# Design review: a minibinder for an Endopterygota MADF domain-containing protein

The target is a MADF domain-containing protein from Endopterygota.

Target sequence: MMWSGEQLLELISLYQENPVIWDPKNPHYFKKNLKNDAWSNIAHSLERDVEECKNKMISLLASHRREKGKVKKSHSSGRGGDETYKSTWFAYKALAFLGDRNNPRKRRNTEVTALN

Starting binder sequence: SLVEELLKMSDDELAAFIDRRFGGRLSPSDRRFYVRMLQRFVSVIREGEADDDPEIQEEQLEEIFALAEEAIAQ

Predicted complex (target, then binder):
Amino acid sequence: MMWSGEQLLELISLYQENPVIWDPKNPHYFKKNLKNDAWSNIAHSLERDVEECKNKMISLLASHRREKGKVKKSHSSGRGGDETYKSTWFAYKALAFLGDRNNPRKRRNTEVTALN
Amino acid sequence: SLVEELLKMSDDELAAFIDRRFGGRLSPSDRRFYVRMLQRFVSVIREGEADDDPEIQEEQLEEIFALAEEAIAQ
Repeated sequence: MMWSGEQLLELISLYQENPVIWDPKNPHYFKKNLKNDAWSNIAHSLERDVEECKNKMISLLASHRREKGKVKKSHSSGRGGDETYKSTWFAYKALAFLGDRNNPRKRRNTEVTALN
Repeated sequence: SLVEELLKMSDDELAAFIDRRFGGRLSPSDRRFYVRMLQRFVSVIREGEADDDPEIQEEQLEEIFALAEEAIAQ
């Protein structure tokens, strides 16, 4: 099924709102039923199948890894700032929140209070 | 597998595993955080609430370790 850029950004926004799916620091991250519930809610909001949403998000995450890799290589290869790669991919900034999953001290809107 | 080994451990043994795995390099607050995360990972599997696919369980465990290594590197 065809996805517009606007629909892809909506998928990313819904995914971000459901850290149980993507953030290992979320206290429910390891619970299959809560992950499935979150995907069902995302799919319902988009009026699409769950597997379609999952597969599209897998593709977006792969593209983000490739873009992030290009940015990282441009900094670590000894090149000056004038040659730093800057992503023009439409979803790159929308997926920036994924960097937060690697910082255990960064406060989340929902997960820190759930641990207590 | 390592997941199977961890499933045999008590909460205290899981804490000791974190201390051995990271050689005491975690700050006290990071240590507490990652010990809790590992204990929760094991608890959810024991309670039957986790994904039962061994590949997914191994990926989740490796993510815990990667986050802890990142915290040490910072």

All structures and effects on binding here are a prediction model's presumably reasonable guesses, not measurements.

## The loops and the middle of helix 4

The first candidate changes the binder's Asp30 to Ser, Glu49 to Phe and Ala50 to Lys. In the starting design, which is the initial reference, Asp30 forms a salt bridge with target Arg105. Loop residue Glu49 lies against target Lys31, pairs with its charge and makes a backbone hydrogen bond with target Lys32, while Ala50 grazes target Phe30 and Lys32. Predicted affinity falls sharply, and the model cannot place the binder reliably. Removing acids and adding a lysine may suit this basic surface poorly, but the three effects cannot be separated.

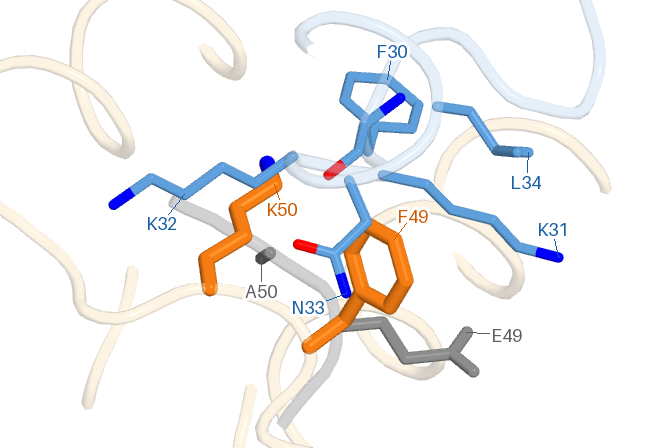
Glu49 to Phe and Ala50 to Lys near target Phe30, Lys31 and Lys32, with old side chains gray, new ones orange and target residues blue. Each close-up shows one of several predicted models, with close polar atoms joined by dashes; the description keeps to bonds found in a majority of the models.

Next, the binder's Glu63 to Leu replaces a helix 4 residue that forms a salt bridge with target Arg101. Predicted affinity rises, and this candidate becomes the reference. Leu63 nestles against target Pro24 and Tyr29. Covering their rings with a nonpolar side chain probably repays the loss of the ion pair, which has to compete with water.

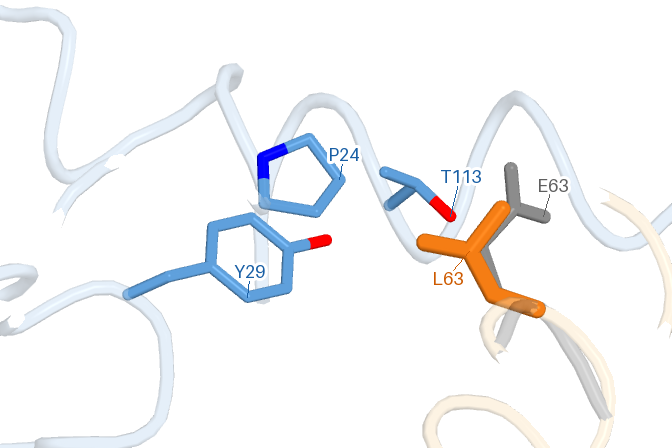
Glu63 to Leu with target Pro24, Tyr29 and Thr113.

## Helix 3 at target Pro27, and the preceding loop

Three binder substitutions come together: Arg40 to Trp, Glu55 to Ala and Ile56 to Val. Arg40, on helix 3, rests on target Pro27. On helix 4, Glu55 has no lasting target contact and Ile56 touches target Asn116. The result is a large fall in predicted affinity. Trp40 and Val56 keep the same partners and Ala55 gains none, so the contacts do not explain the loss.

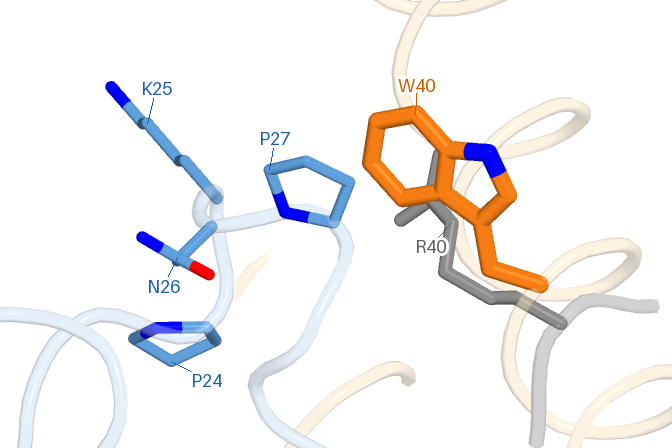
Arg40 to Trp beside target residues Pro24 through Pro27.

The binder's Arg40 to Trp is then tested alone, again replacing the side chain on target Pro27. Predicted affinity falls steeply, this time without a trustworthy pose. Tryptophan is therefore enough to cause a large loss and may account for the previous result. Its rigid ring system may fit poorly where arginine offers a flexible chain and a polar tip.

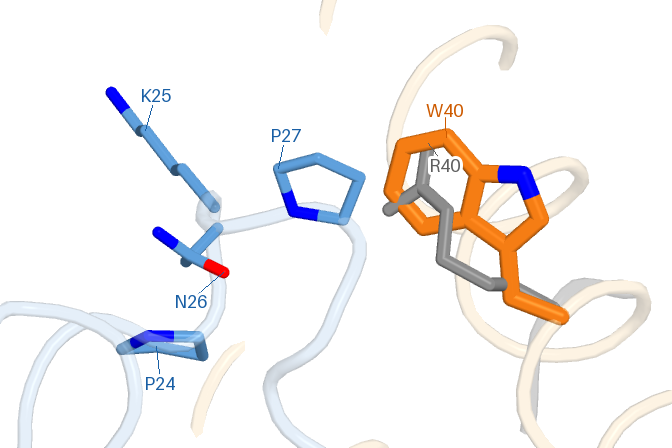
Arg40 to Trp alone, with target Lys25, Asn26 and Pro27.

Arg25 to Lys alters a binder loop residue that makes no consistent contact with the target. Predicted affinity holds about level, and the reference stays. Lys25 also finds no partner, and a swap that conserves charge away from the interface would be expected to matter little.

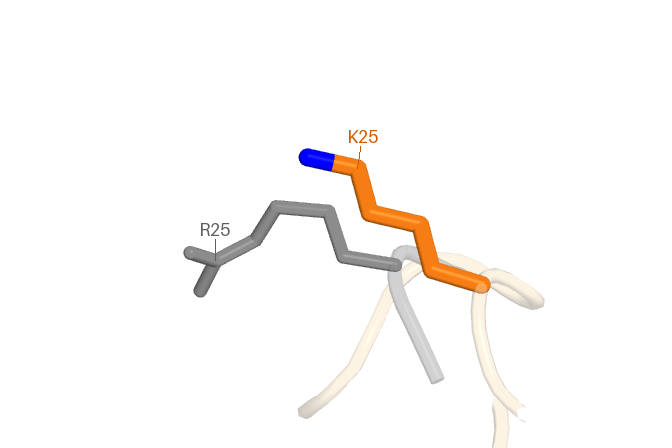
Arg25 to Lys, with no target residue close enough to be drawn.

## The loop at target Lys31 and the neighboring helices

The binder's Glu49 to Tyr puts an aromatic ring in place of the acid that lies along target Lys31 and pairs with it. Predicted affinity falls a long way. Tyr49 retains the packing on Lys31 and the backbone bond to target Lys32, but the salt bridge goes and the pose shifts, with binder Phe33 now touching target Pro104. The ring may be too bulky for the original arrangement, so the lost charge need not be the cause.

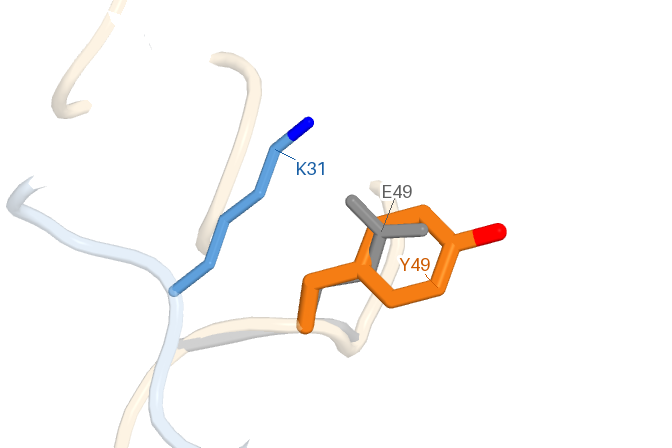
Glu49 to Tyr beside target Lys31.

Another candidate combines the binder's Glu49 to Asp, Ala50 to Glu and Leu63 to Glu. Glu49 engages target Lys31 and Lys32, Ala50 skims target Phe30 and Lys32, and Leu63 covers target Pro24 and Tyr29. A large fall in predicted affinity follows, and no dependable pose emerges. The candidate undoes the earlier gain at 63, shortens the acid at 49 and crowds more charge into the loop. Any of these could contribute, and extra negative charge is evidently no guarantee of a better fit near lysines.

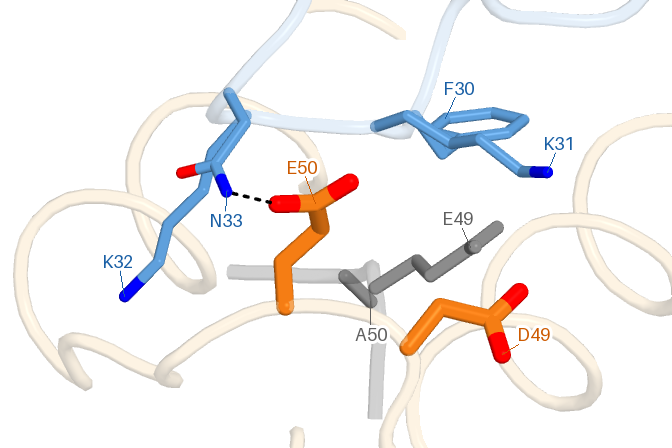
Glu49 to Asp and Ala50 to Glu near target Phe30, Lys31, Lys32 and Asn33.

On helix 4, the binder's Glu59 to Leu changes a residue resting on target Val112. Predicted affinity falls markedly. Leu59 only brushes target Asn109 and Val112. Although leucine looks a natural partner for valine, it may lack the reach of glutamate here or leave nonpolar surface exposed. The small contact change does not fully explain so large a loss.

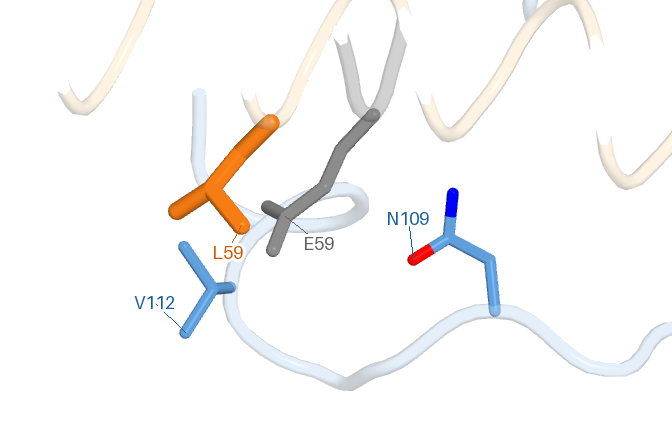
Glu59 to Leu with target Asn109 and Val112.

## The face toward target Pro24 and Phe30

The binder's Met37 to Leu, Phe41 to Ile and Leu67 to Phe exchange one set of hydrophobic side chains for another. On helix 3, Met37 touches target Pro24 and Phe30, and Phe41 also meets Phe30. Leu67 reaches Pro24 from helix 4. Predicted affinity falls heavily, and the binder's placement becomes uncertain. This patch probably depends on shape as well as hydrophobicity, though no one substitution can be singled out.

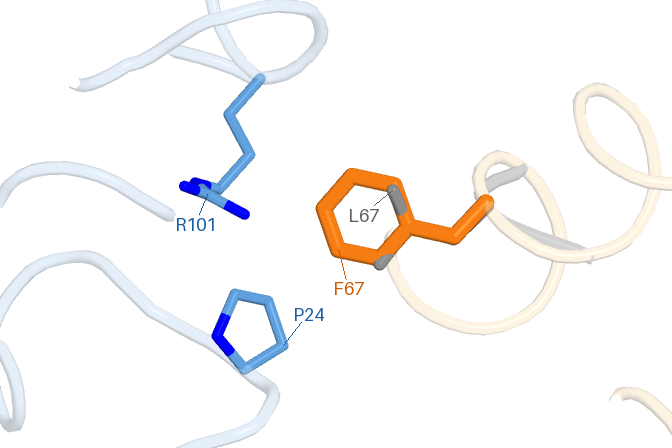
Leu67 to Phe near target Pro24 and Arg101.

Glu62 to Gly removes a side chain from the binder's helix 4 that has no stable target partner. There is little change in predicted affinity, so the reference is kept. Gly62 makes no contact either, but the pose shifts and binder Glu70 forms a salt bridge with target Lys106. Glycine usually destabilizes helices, yet no net cost appears here.

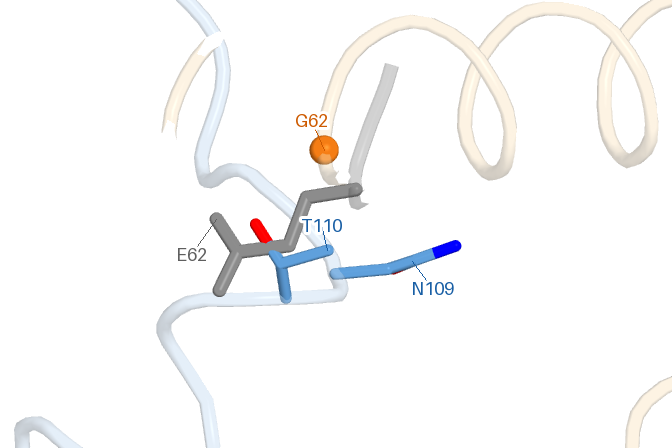
Glu62 to Gly near target Asn109 and Thr110.

## Side chains around target Tyr29, Phe30 and Lys31

The binder's Glu49 to Ala trims the loop side chain that runs along target Lys31 and forms a salt bridge with it. Predicted affinity falls, though less than with tyrosine. Ala49 keeps only the backbone bond to target Lys32, while binder Phe33 picks up target Pro104. The side chain seems to contribute, but packing and charge vanish together, leaving open which matters more.

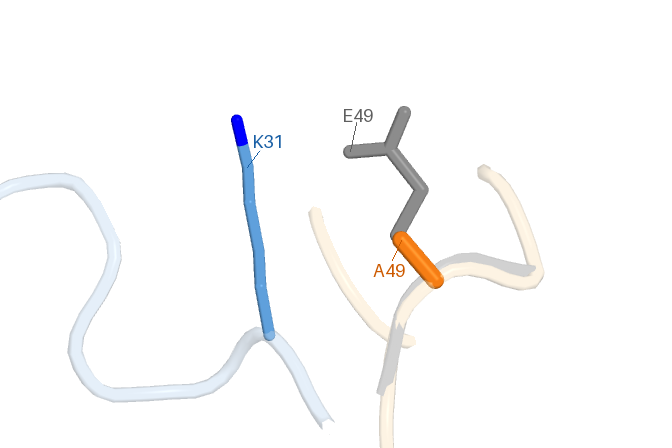
Glu49 to Ala beside target Lys31.

With Leu63 to Asn, a polar amide replaces the binder side chain covering target Pro24 and Tyr29. Predicted affinity is essentially unchanged, and leucine stays in the reference. Asn63 hydrogen-bonds to Tyr29 and touches target Thr113, and binder Glu70 comes against target Asp100. These contacts apparently make up for the lost packing, so position 63 need not be strictly hydrophobic.

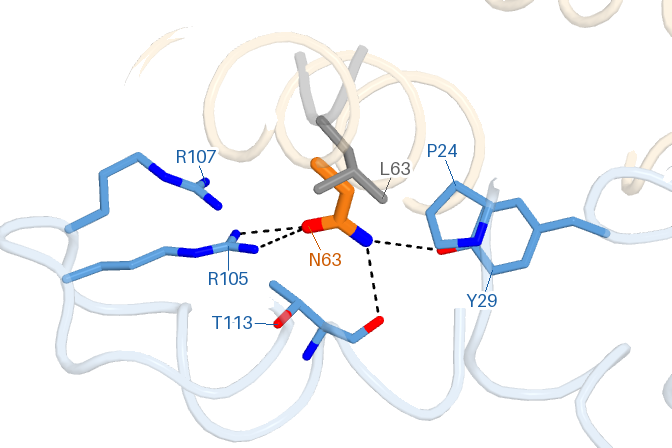
Leu63 to Asn among target Pro24, Tyr29, Arg105, Arg107 and Thr113.

The binder's Ile64 to Leu moves the branch point of a helix 4 side chain that presses on target Phe30. Predicted affinity falls. Leu64 holds no steady target contact, and binder Met37 loses Phe30 as well. The two isomers have the same volume, which suggests that isoleucine's particular shape helps organize the packing around this ring.

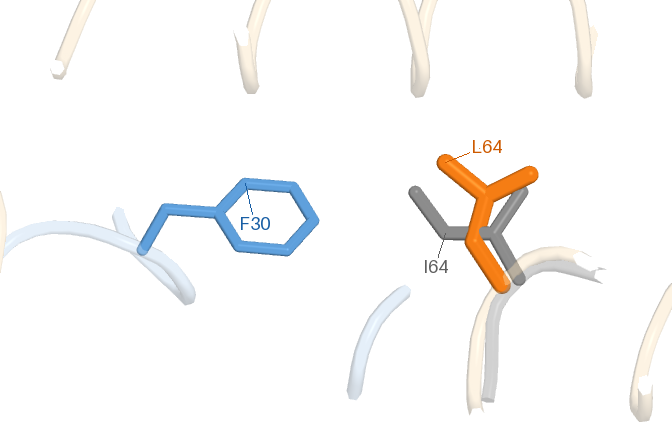
Ile64 to Leu beside target Phe30.

The following candidate carries the binder substitutions Arg40 to Leu, Gln60 to Met and Leu63 to Met. The old residues touch target Pro27, Phe30 and the pair Pro24 and Tyr29, respectively. Predicted affinity falls far below the reference. All those contacts survive and Met60 adds target Asn116, although the pose shifts. The contacts give no clear explanation. Losing the polar groups at 40 and 60 is one possibility, but neither substitution is tested alone.

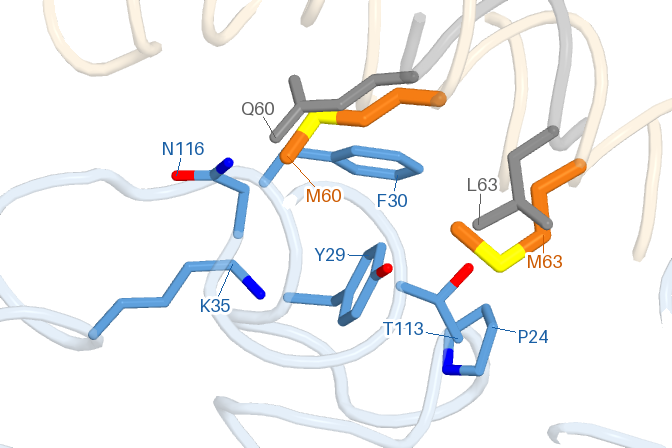
Gln60 to Met and Leu63 to Met with target Pro24, Tyr29, Phe30, Thr113 and Asn116.

The binder's Val44 to Leu comes with Glu49 to Leu and Glu62 to Asn. Val44, on helix 3, sits against target Phe30 and Lys31, Glu49 engages target Lys31 and Lys32, and Glu62 has no regular partner. The fall in predicted affinity is large. Leu44 keeps its partners, Leu49 retains only the backbone bond, and Asn62 remains free. The pose shifts: binder Gly48 gains a backbone hydrogen bond to Lys32, while binder Arg40 leaves target Pro27 and binder Asp51 stops packing on Lys32. The leucines may crowd the space near Lys31, though their individual effects are unknown.

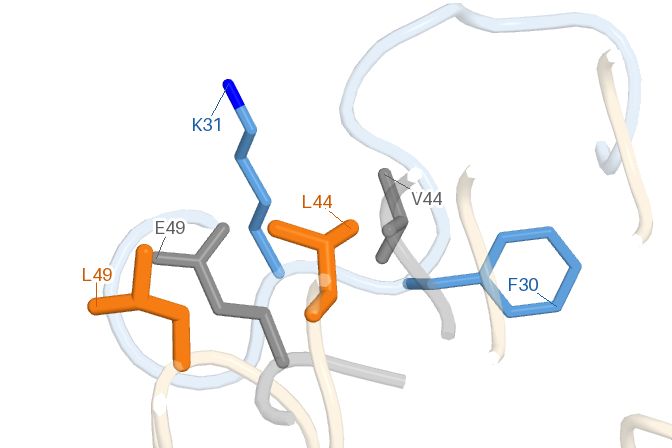
Glu49 to Leu and Val44 to Leu with target Phe30 and Lys31.

Another combination changes the binder's Val44 to Ala, Ile56 to Val and Ala66 to Ser. Val44 contacts target Phe30 and Lys31, Ile56 meets target Asn116, and Ala66 on helix 4 has no persistent contact. Predicted affinity rises, and all three pass into the new reference. Ala44 touches only Phe30, Val56 stays on Asn116 and Ser66 has no partner. Binder Glu70 now lies against target Lys106 and forms a salt bridge with it. The smaller side chains may let the helices settle better, but the gain belongs to the set. The salt bridge is not proof of the cause, since it also appeared with Gly62 without benefit.

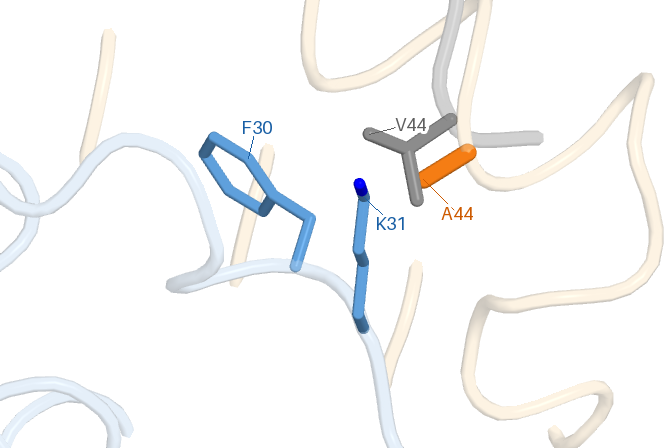
Val44 to Ala with target Phe30 and Lys31.

In this background, the binder's Leu63 to Ala shortens the side chain on target Pro24 and Tyr29. Predicted affinity falls. Ala63 keeps no steady target contact, and the salt bridge between binder Glu70 and target Lys106 disappears. Taken with the leucine and asparagine results, this suggests that position 63 needs to reach Tyr29, whether by packing or by a hydrogen bond.

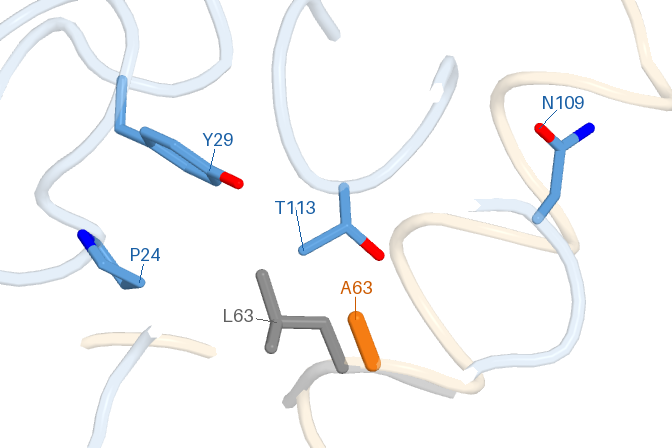
Leu63 to Ala near target Pro24, Tyr29, Asn109 and Thr113.

The binder's Glu49 to Gln keeps the length but removes the charge of the side chain paired with target Lys31. Predicted affinity barely moves, and glutamate is retained. Gln49 loses the salt bridge but preserves the packing on Lys31 and the backbone bond to target Lys32, while binder Glu59 gains target Asn109. At least in this background, the charge looks dispensable. A slender, polar side chain of this length may be what alanine and tyrosine fail to supply.

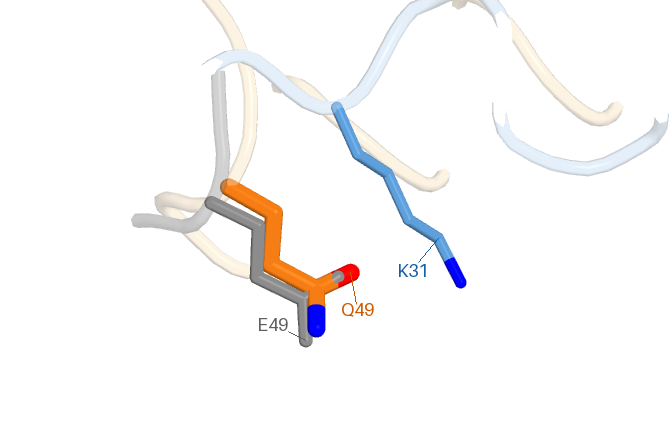
Glu49 to Gln beside target Lys31.

## Helix 3 at target Lys25

The binder's Phe33 to Thr replaces an aromatic residue on helix 3 that leans on target Lys25. Predicted affinity rises, making this candidate the reference. Thr33 touches the same lysine, so the contacts alone do not account for the gain. A smaller, polar side chain may keep the useful contact while exposing less hydrophobic surface.

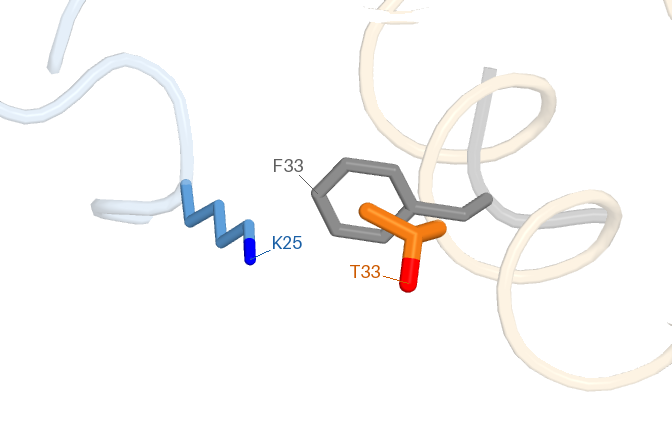
Phe33 to Thr beside target Lys25.

## The interface as a whole

The best design carries Phe33 to Thr, Val44 to Ala, Ile56 to Val, Glu63 to Leu and Ala66 to Ser. Its predicted affinity is far above that of the starting binder, and its interface is modelled with confidence.

Final binder sequence: SLVEELLKMSDDELAAFIDRRFGGRLSPSDRRTYVRMLQRFVSAIREGEADDDPEVQEEQLELIFSLAEEAIAQ

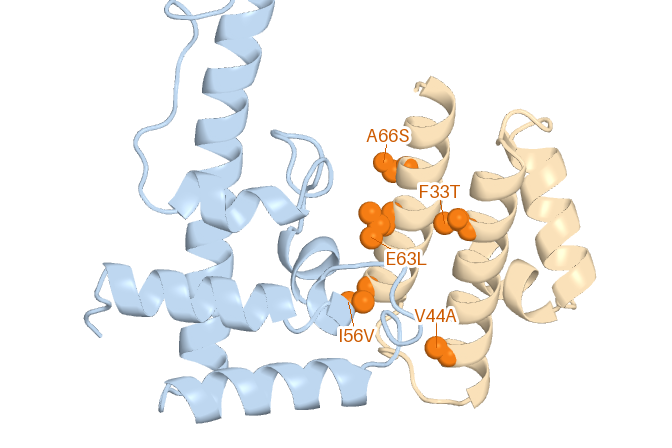
The final complex, with the target pale blue, the binder pale orange and side chains that differ from the start shown as orange spheres.

The predictions favor a closely fitted nonpolar face around target Pro24, Tyr29 and Phe30. Binder Met37, Phe41, Ala44, Gln60 and Ile64 surround Phe30, while Met37, Leu63 and Leu67 cover Pro24. Position 64 prefers isoleucine to leucine. Position 63 does best with a medium-sized, uncharged side chain that reaches Tyr29, with leucine and asparagine performing alike.

Around that center, the predictions favor polar side chains on the binder. Glutamate or glutamine suits position 49 along target Lys31, next to Asp51, which pairs with target Lys32. Arg40 lies on target Pro27 and, in the final model, hydrogen-bonds to the backbone of target Lys25, while Gln60 bonds to the backbone of target Asn116. Glutamate is preferred to leucine at 59, and threonine to phenylalanine at 33. Ala44, Val56 and Ser66 are supported only as a group, and positions 25 and 62 tolerate the single substitutions tried.

The predictions argue against tryptophan at binder position 40, tyrosine at 49, alanine at 49 or 63, and reshaping several central hydrophobic residues at once. Above all, they discourage adding bulk or hydrophobicity at the polar rim simply because a target side chain lies within reach.